# Minibinder recognition of a gene transfer agent family protein

The target is a gene transfer agent family protein from Rhodobacterales.

Target sequence: MVNPYRGEAELVIGGVAYVMRLPLGVLAELEAEMKADSLMDMVQRFEAGGFSARDLISLLKAGLRGGGNEVTLDVDGGPIVAAQAAAKLLAVTFAVPE

Starting binder: SERRQTERMVKRAFRYFRRLAEKKFSEEEVEEMMRELERRLERLLREGDDPEIIYKKLFRNAMDIIFEQKEKNQ

Computed backbone of the complex, before any changes:
Amino acid sequence: MVNPYRGEAELVIGGVAYVMRLPLGVLAELEAEMKADSLMDMVQRFEAGGFSARDLISLLKAGLRGGGNEVTLDVDGGPIVAAQAAAKLLAVTFAVPE
Amino acid sequence: SERRQTERMVKRAFRYFRRLAEKKFSEEEVEEMMRELERRLERLLREGDDPEIIYKKLFRNAMDIIFEQKEKNQ
Repeated sequence: MVNPYRGEAELVIGGVAYVMRLPLGVLAELEAEMKADSLMDMVQRFEAGGFSARDLISLLKAGLRGGGNEVTLDVDGGPIVAAQAAAKLLAVTFAVPE
Repeated sequence: SERRQTERMVKRAFRYFRRLAEKKFSEEEVEEMMRELERRLERLLREGDDPEIIYKKLFRNAMDIIFEQKEKNQ
């Protein structure tokens, strides 16, 4: 279902798997939502393990929109699973393919 | 257009990259890092990828430069 080489990651809500993506337009929207912070700051915090619940929610909501989903964010498995999904989403979005 | 949007996001990425680097590194280090990011952008543009891919690769390269500079300073 998901293809990480196409920047796709999975999030399960209510037992249903949804595809997340961060296409350019969604990245632009996400950066605009962050105001004084930048997307670069958030990713740096995330990679350092210091991200906030706000960062996590913003990123996953953006990913769900980018995947074409209309679903309320309510992660099966709670905040640990949500953080793992966000990590995967960032990895597949910004990984440098060969 | 996607190209124009990418150009705006690239310019913004350079501004934020400088701002991030200035918080942690000397002025001389920041200027070297900025030149390196410019060189990486030039290489990415020659590769001929779609604009979105160029932006995402540039973003990853910017984060790599910051990480590499932190490692040098340890």

All structures and binding effects described here come from computation rather than measurement.

## 1. M9→R and F17→M

Introduced into the starting binder, the first template, M9→R and F17→M produce a large loss in predicted binding. Both sit in helix 1, where M9 rests against target L24, L27 and A28, and F17 against target M40. The variant cannot be placed reliably on the target. A charge on this nonpolar patch is a plausible cause, but neither swap is isolated.

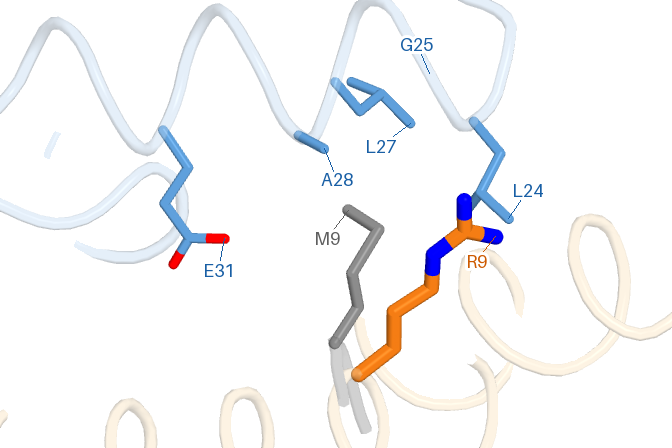
M9→R, laid onto the template's pose near target L24, L27 and A28, with the old side chain gray, the new one orange and target residues blue. Dashes in these pictures mark polar contacts in a single prediction; the text goes by what most predictions agree on, which may be fewer bonds.

## 2. T6→L and L20→K

With T6→L and L20→K in place, the binder is predicted to outperform the template. Binder L20 simply leans on target M40 and D41. Lysine keeps the M40 contact, forms a salt bridge with D41 and hydrogen-bonds to target Q44. Binder position 6 only grazes target L24 either way, so lysine is the likelier contributor. Both swaps enter the template.

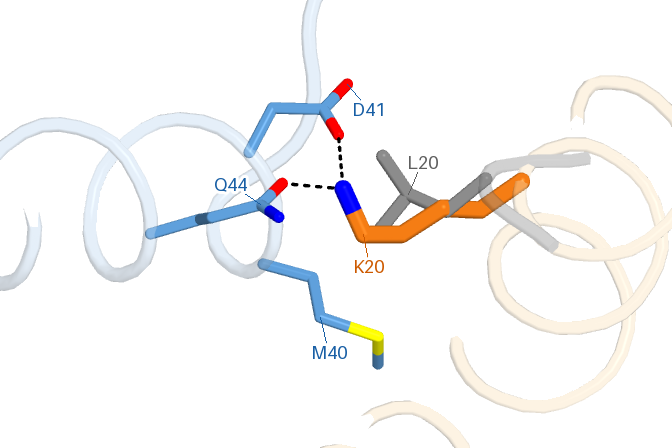
L20→K beside target M40, D41 and Q44.

## 3. F59→Y and R60→K

Modeled here are F59→Y and R60→K, in helix 3, and they appear to impair binding severely. Binder F59 nestles among target L39, M40, V43 and F94; tyrosine keeps only M40 and V43. Binder R60 pairs with target E47 and touches F94, whereas lysine meets V96 instead. The pose shifts, and binder K20 loses its salt bridge.

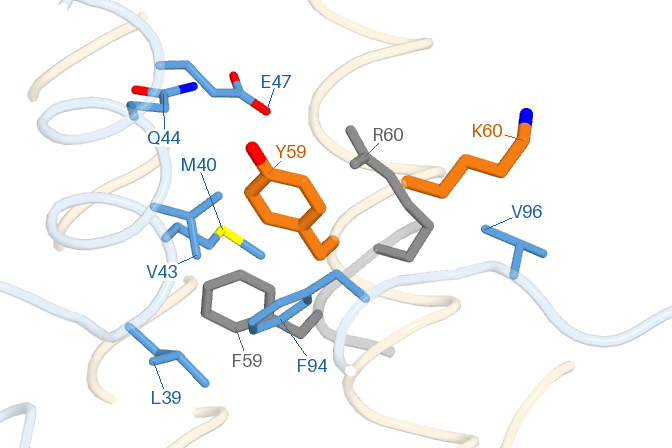
F59→Y and R60→K with target L39, M40, V43, E47, F94 and V96.

## 4. Q5→R and E52→D

Under Q5→R and E52→D, the modeled interaction is strongly disfavored. Binder E52, in helix 3, forms a salt bridge with target R21 and lies against P23 and L24. Aspartate hydrogen-bonds to the L24 backbone but loses R21 and P23, probably because it is shorter. In helix 1, binder R5 keeps glutamine's contact with target L24 and adds G25.

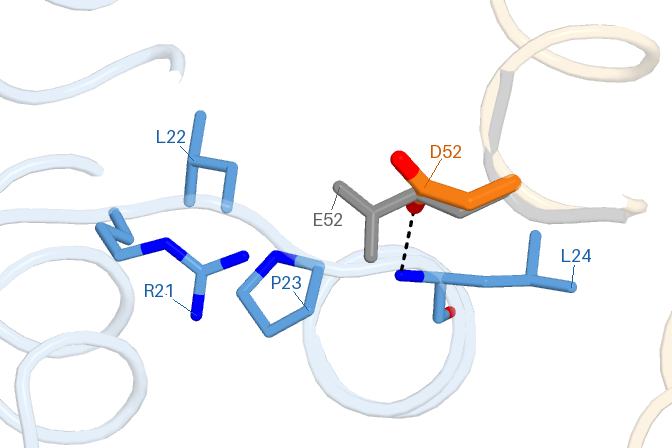
E52→D beside target R21, P23 and L24.

## 5. E52→T

With E52→T, the binder is expected to bind far less tightly. Threonine touches target P23 and hydrogen-bonds to the L24 backbone, but the salt bridge to R21 disappears. This lone swap suggests that a backbone hydrogen bond cannot replace glutamate's combination of reach and charge.

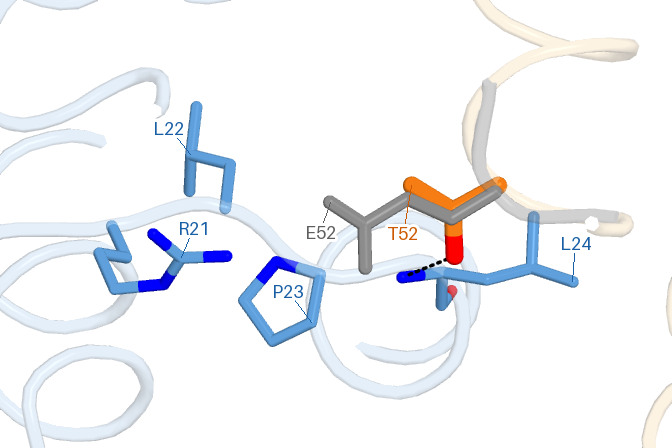
E52→T beside target R21, P23 and L24.

## 6. P51→L and F59→Y

Introduced into the template, P51→L and F59→Y produce a loss in predicted binding. Binder position 51 stays at the fringe of target L24. Binder Y59 gains a hydrogen bond to target E47 but gives up L39, and binder K20 again loses its salt bridge. The hydroxyl may draw the ring away from its best nonpolar fit.

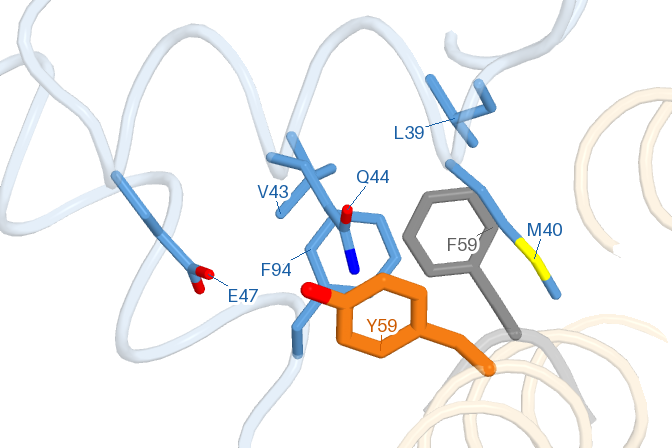
F59→Y among target L39, M40, V43, E47 and F94.

## 7. Y16→D

With Y16→D in place, the binder is predicted to outperform the template by a wide margin. Both side chains touch target S38 from helix 1, and aspartate also lies near the like charge of target E31. Binder F17 regains contact with target M40, perhaps because removing a bulky ring lets the helix settle, but the contacts do not explain so large a gain. D16 joins the template.

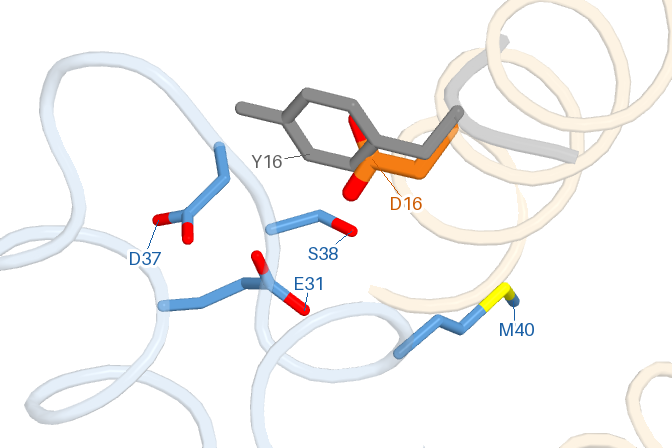
Y16→D near target E31, S38 and M40.

## 8. K24→H

What is modeled in this case is K24→H, and it appears to leave binding essentially unaffected. The binder's lysine, in helix 1, only brushes target Q44, and histidine makes no lasting contact, so there seems little to lose. The template keeps K24.

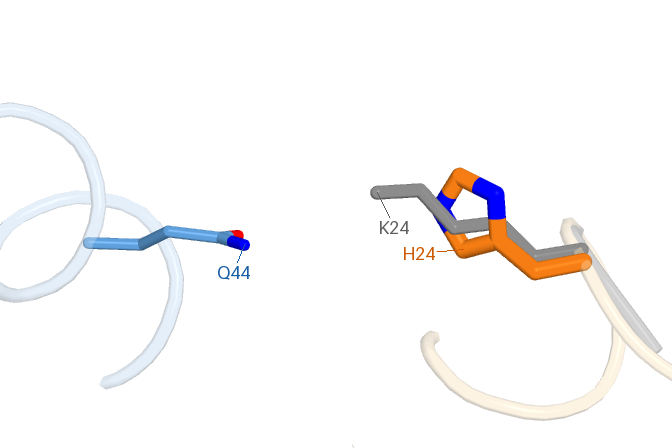
K24→H near target Q44.

## 9. Y55→V and K56→S

Under Y55→V and K56→S, the computed interaction is heavily disfavored. In helix 3 of the template, Y55 covers target L24 and L27, while K56 lies along target L27, T93 and F94 and hydrogen-bonds to the L22 backbone. No dependable bound arrangement emerges for the variant; the small replacements presumably leave this surface uncovered.

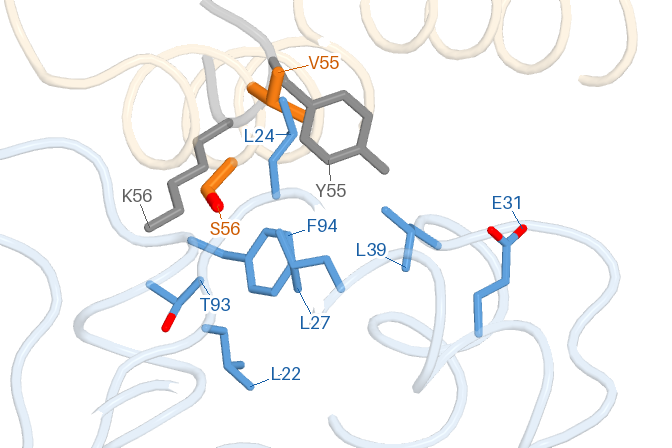
Y55→V and K56→S with target L22, L24, L27, T93 and F94.

## 10. Q5→R and E52→D alongside D16

With Q5→R and E52→D, now in the template carrying D16, the binder is expected to bind less tightly. Binder R5 again adds target G25. Binder D52 retains the hydrogen bond to the target's L24 backbone but loses the R21 salt bridge and the close fit against P23 and L24. Charge without reach seems insufficient.

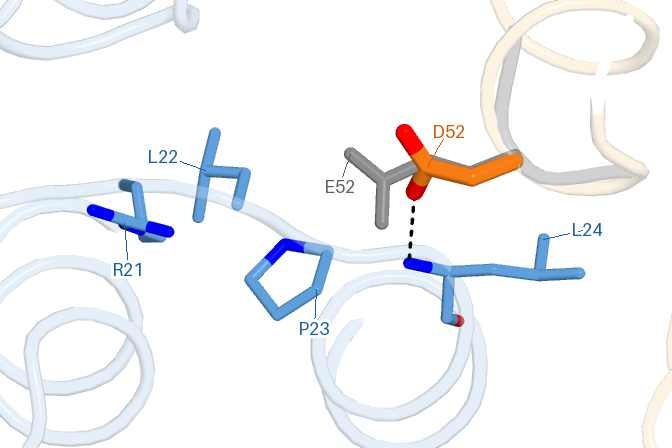
E52→D next to target R21, L22, P23 and L24.

## 11. M9→R and R12→K

Introduced into the template, M9→R and R12→K produce a large loss in computed binding. Binder K12, in helix 1, preserves arginine's salt bridge to target E31. Binder R9 also pairs with E31, but abandons methionine's contact with target L27. The new ion pair apparently does not repay the lost hydrophobic fit.

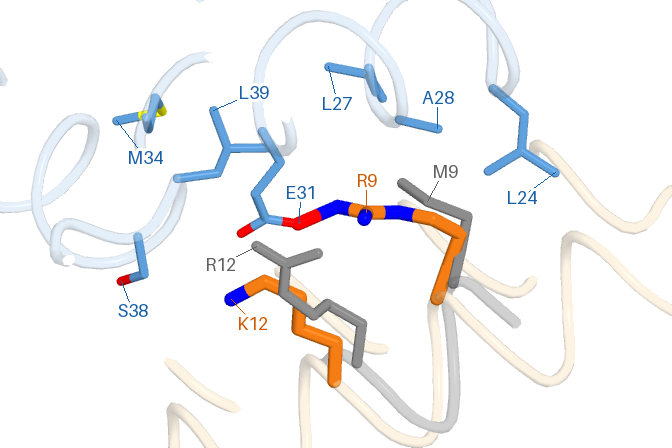
M9→R and R12→K with target L24, L27, A28 and E31.

## 12. K20→Q and F59→W

With K20→Q and F59→W in place, the binder is predicted to fall far short of the template. Glutamine reduces the salt bridge with target D41 to a hydrogen bond. Tryptophan keeps target M40, V43 and F94 but, like tyrosine, misses L39. Either the lost charge or the larger ring could be responsible.

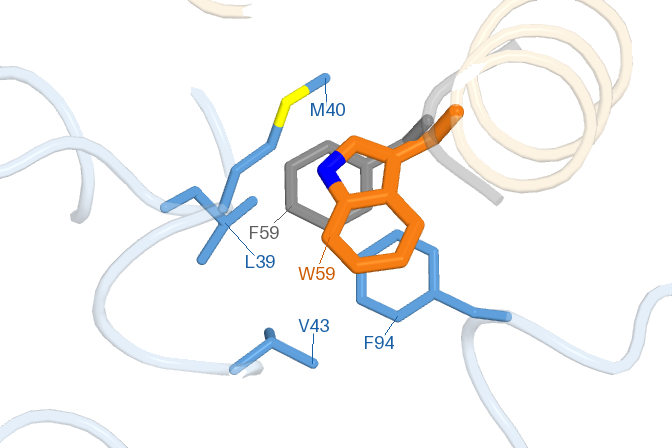
F59→W among target L39, M40, V43 and F94.

## 13. Q5→M and A62→F

Modeled next are Q5→M and A62→F, which appear to impair binding. Methionine extends glutamine's contact with target L24 to G25 and A28. In helix 3, phenylalanine presses on target M40, which alanine scarcely reaches, while binder K20 loses its hydrogen bond to target Q44. Crowding around M40 may outweigh the added contact.

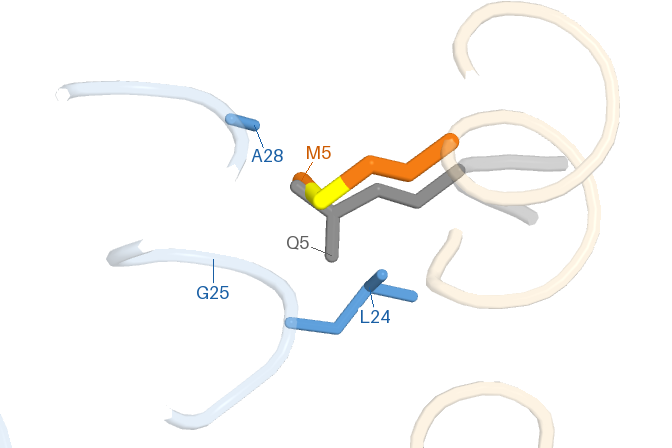
Q5→M beside target L24, G25 and A28.

## 14. E52→L and K56→F

Under E52→L and K56→F, the predicted interaction is strongly disfavored, and the binder finds no well-defined position. The template's E52 pairs with target R21, and its E52 and K56 hydrogen-bond to the target backbone at L24 and L22, respectively. Nonpolar side chains cannot supply such bonds, which probably help align helix 3.

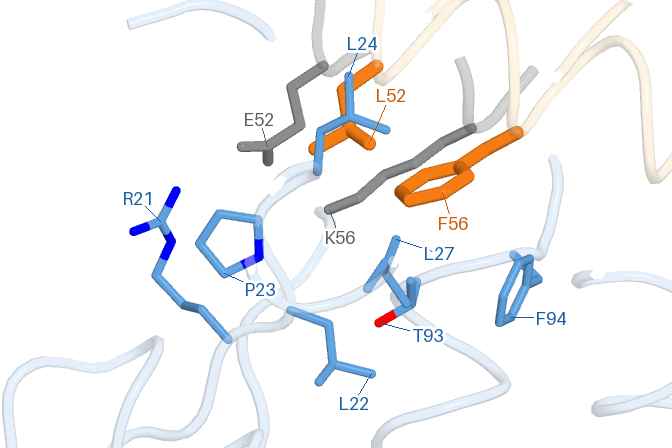
E52→L and K56→F with target R21, L22, L24, L27 and F94.

## 15. Q5→R and K24→Q

With Q5→R and K24→Q, the binder is expected to bind about as tightly, and the template is unchanged. Arginine touches target G25 as well as L24, while binder Q24 loses lysine's glancing contact with target Q44. This tolerance of R5 points to E52→D as the costly swap in designs 4 and 10.

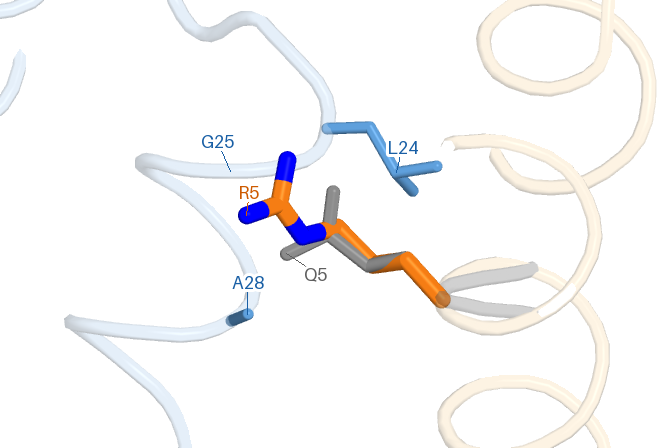
Q5→R beside target L24, G25 and A28.

## 16. R3→I and K23→E

Introduced into the template, R3→I and K23→E produce a loss in modeled binding. Neither helix 1 position holds a persistent target contact before or after, so the contacts leave this unexplained. Altered helix stability or a less positive overall charge might contribute.

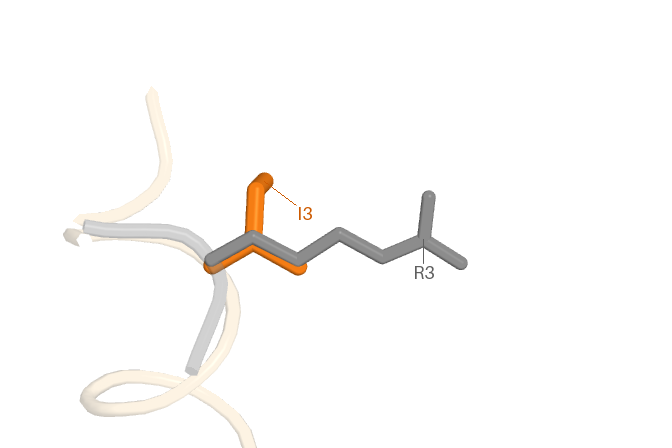
R3→I, with no target residue close enough to be drawn.

## 17. R12→I and A13→L

With R12→I and A13→L in place, the binder is predicted to outperform the template. Isoleucine stays against target E31 without arginine's salt bridge. Next along helix 1, leucine settles onto target M40, which alanine only skims, and binder K20 also regains M40. Fuller burial of this methionine is a plausible explanation, though the swaps are not separated. Both are kept.

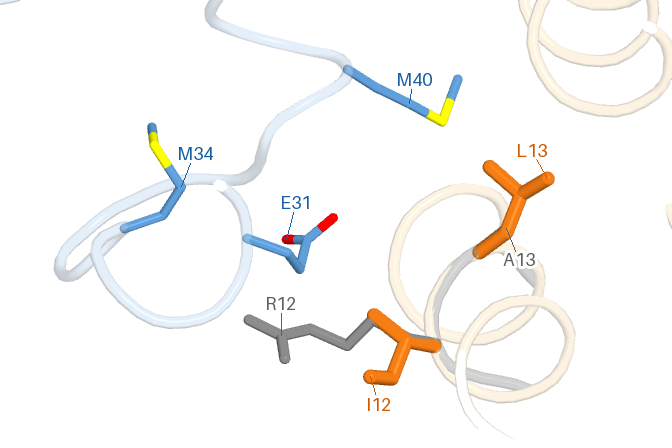
R12→I and A13→L with target E31, M34 and M40.

## What the target wants from a binder

Design 17 ranks highest in the series, with predicted binding far better than that of the starting binder. It carries T6→L, R12→I, A13→L, Y16→D and L20→K.

Final binder: SERRQLERMVKILFRDFRRKAEKKFSEEEVEEMMRELERRLERLLREGDDPEIIYKKLFRNAMDIIFEQKEKNQ

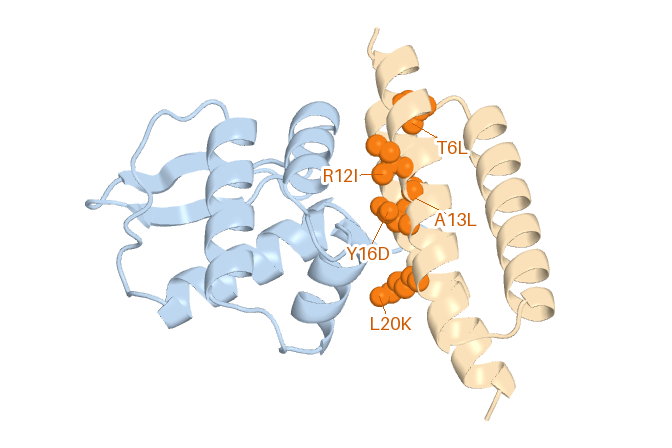
The whole final complex, with the target pale blue, the binder pale orange and side chains that differ from the start as orange spheres.

The predictions favor nonpolar coverage of two target patches by helices 1 and 3. Binder M9 and Y55 cover target L24 and L27, while binder L13, F17, F59 and M63 gather around target M40. At binder position 59, phenylalanine is the only ring tried that also reaches target L39.

Around these patches, they favor long, charged side chains: binder E52 for target R21, binder K20 for target D41 and Q44, binder R60 for target E47, and binder K56 for the target's L22 backbone. Single swaps support glutamate at binder position 52 and aspartate over tyrosine at 16; the other preferences are inferred from paired swaps or contacts. Binder position 24 tolerates the changes tried, position 5 accepts arginine, and position 12 can do without its salt bridge.

The predictions weigh against designs with arginine at binder position 9, a shorter or uncharged residue at 52, small residues at 55 and 56, or a larger ring at 59, and possibly against bulk at 62. An added contact is generally not favored when it displaces an established one.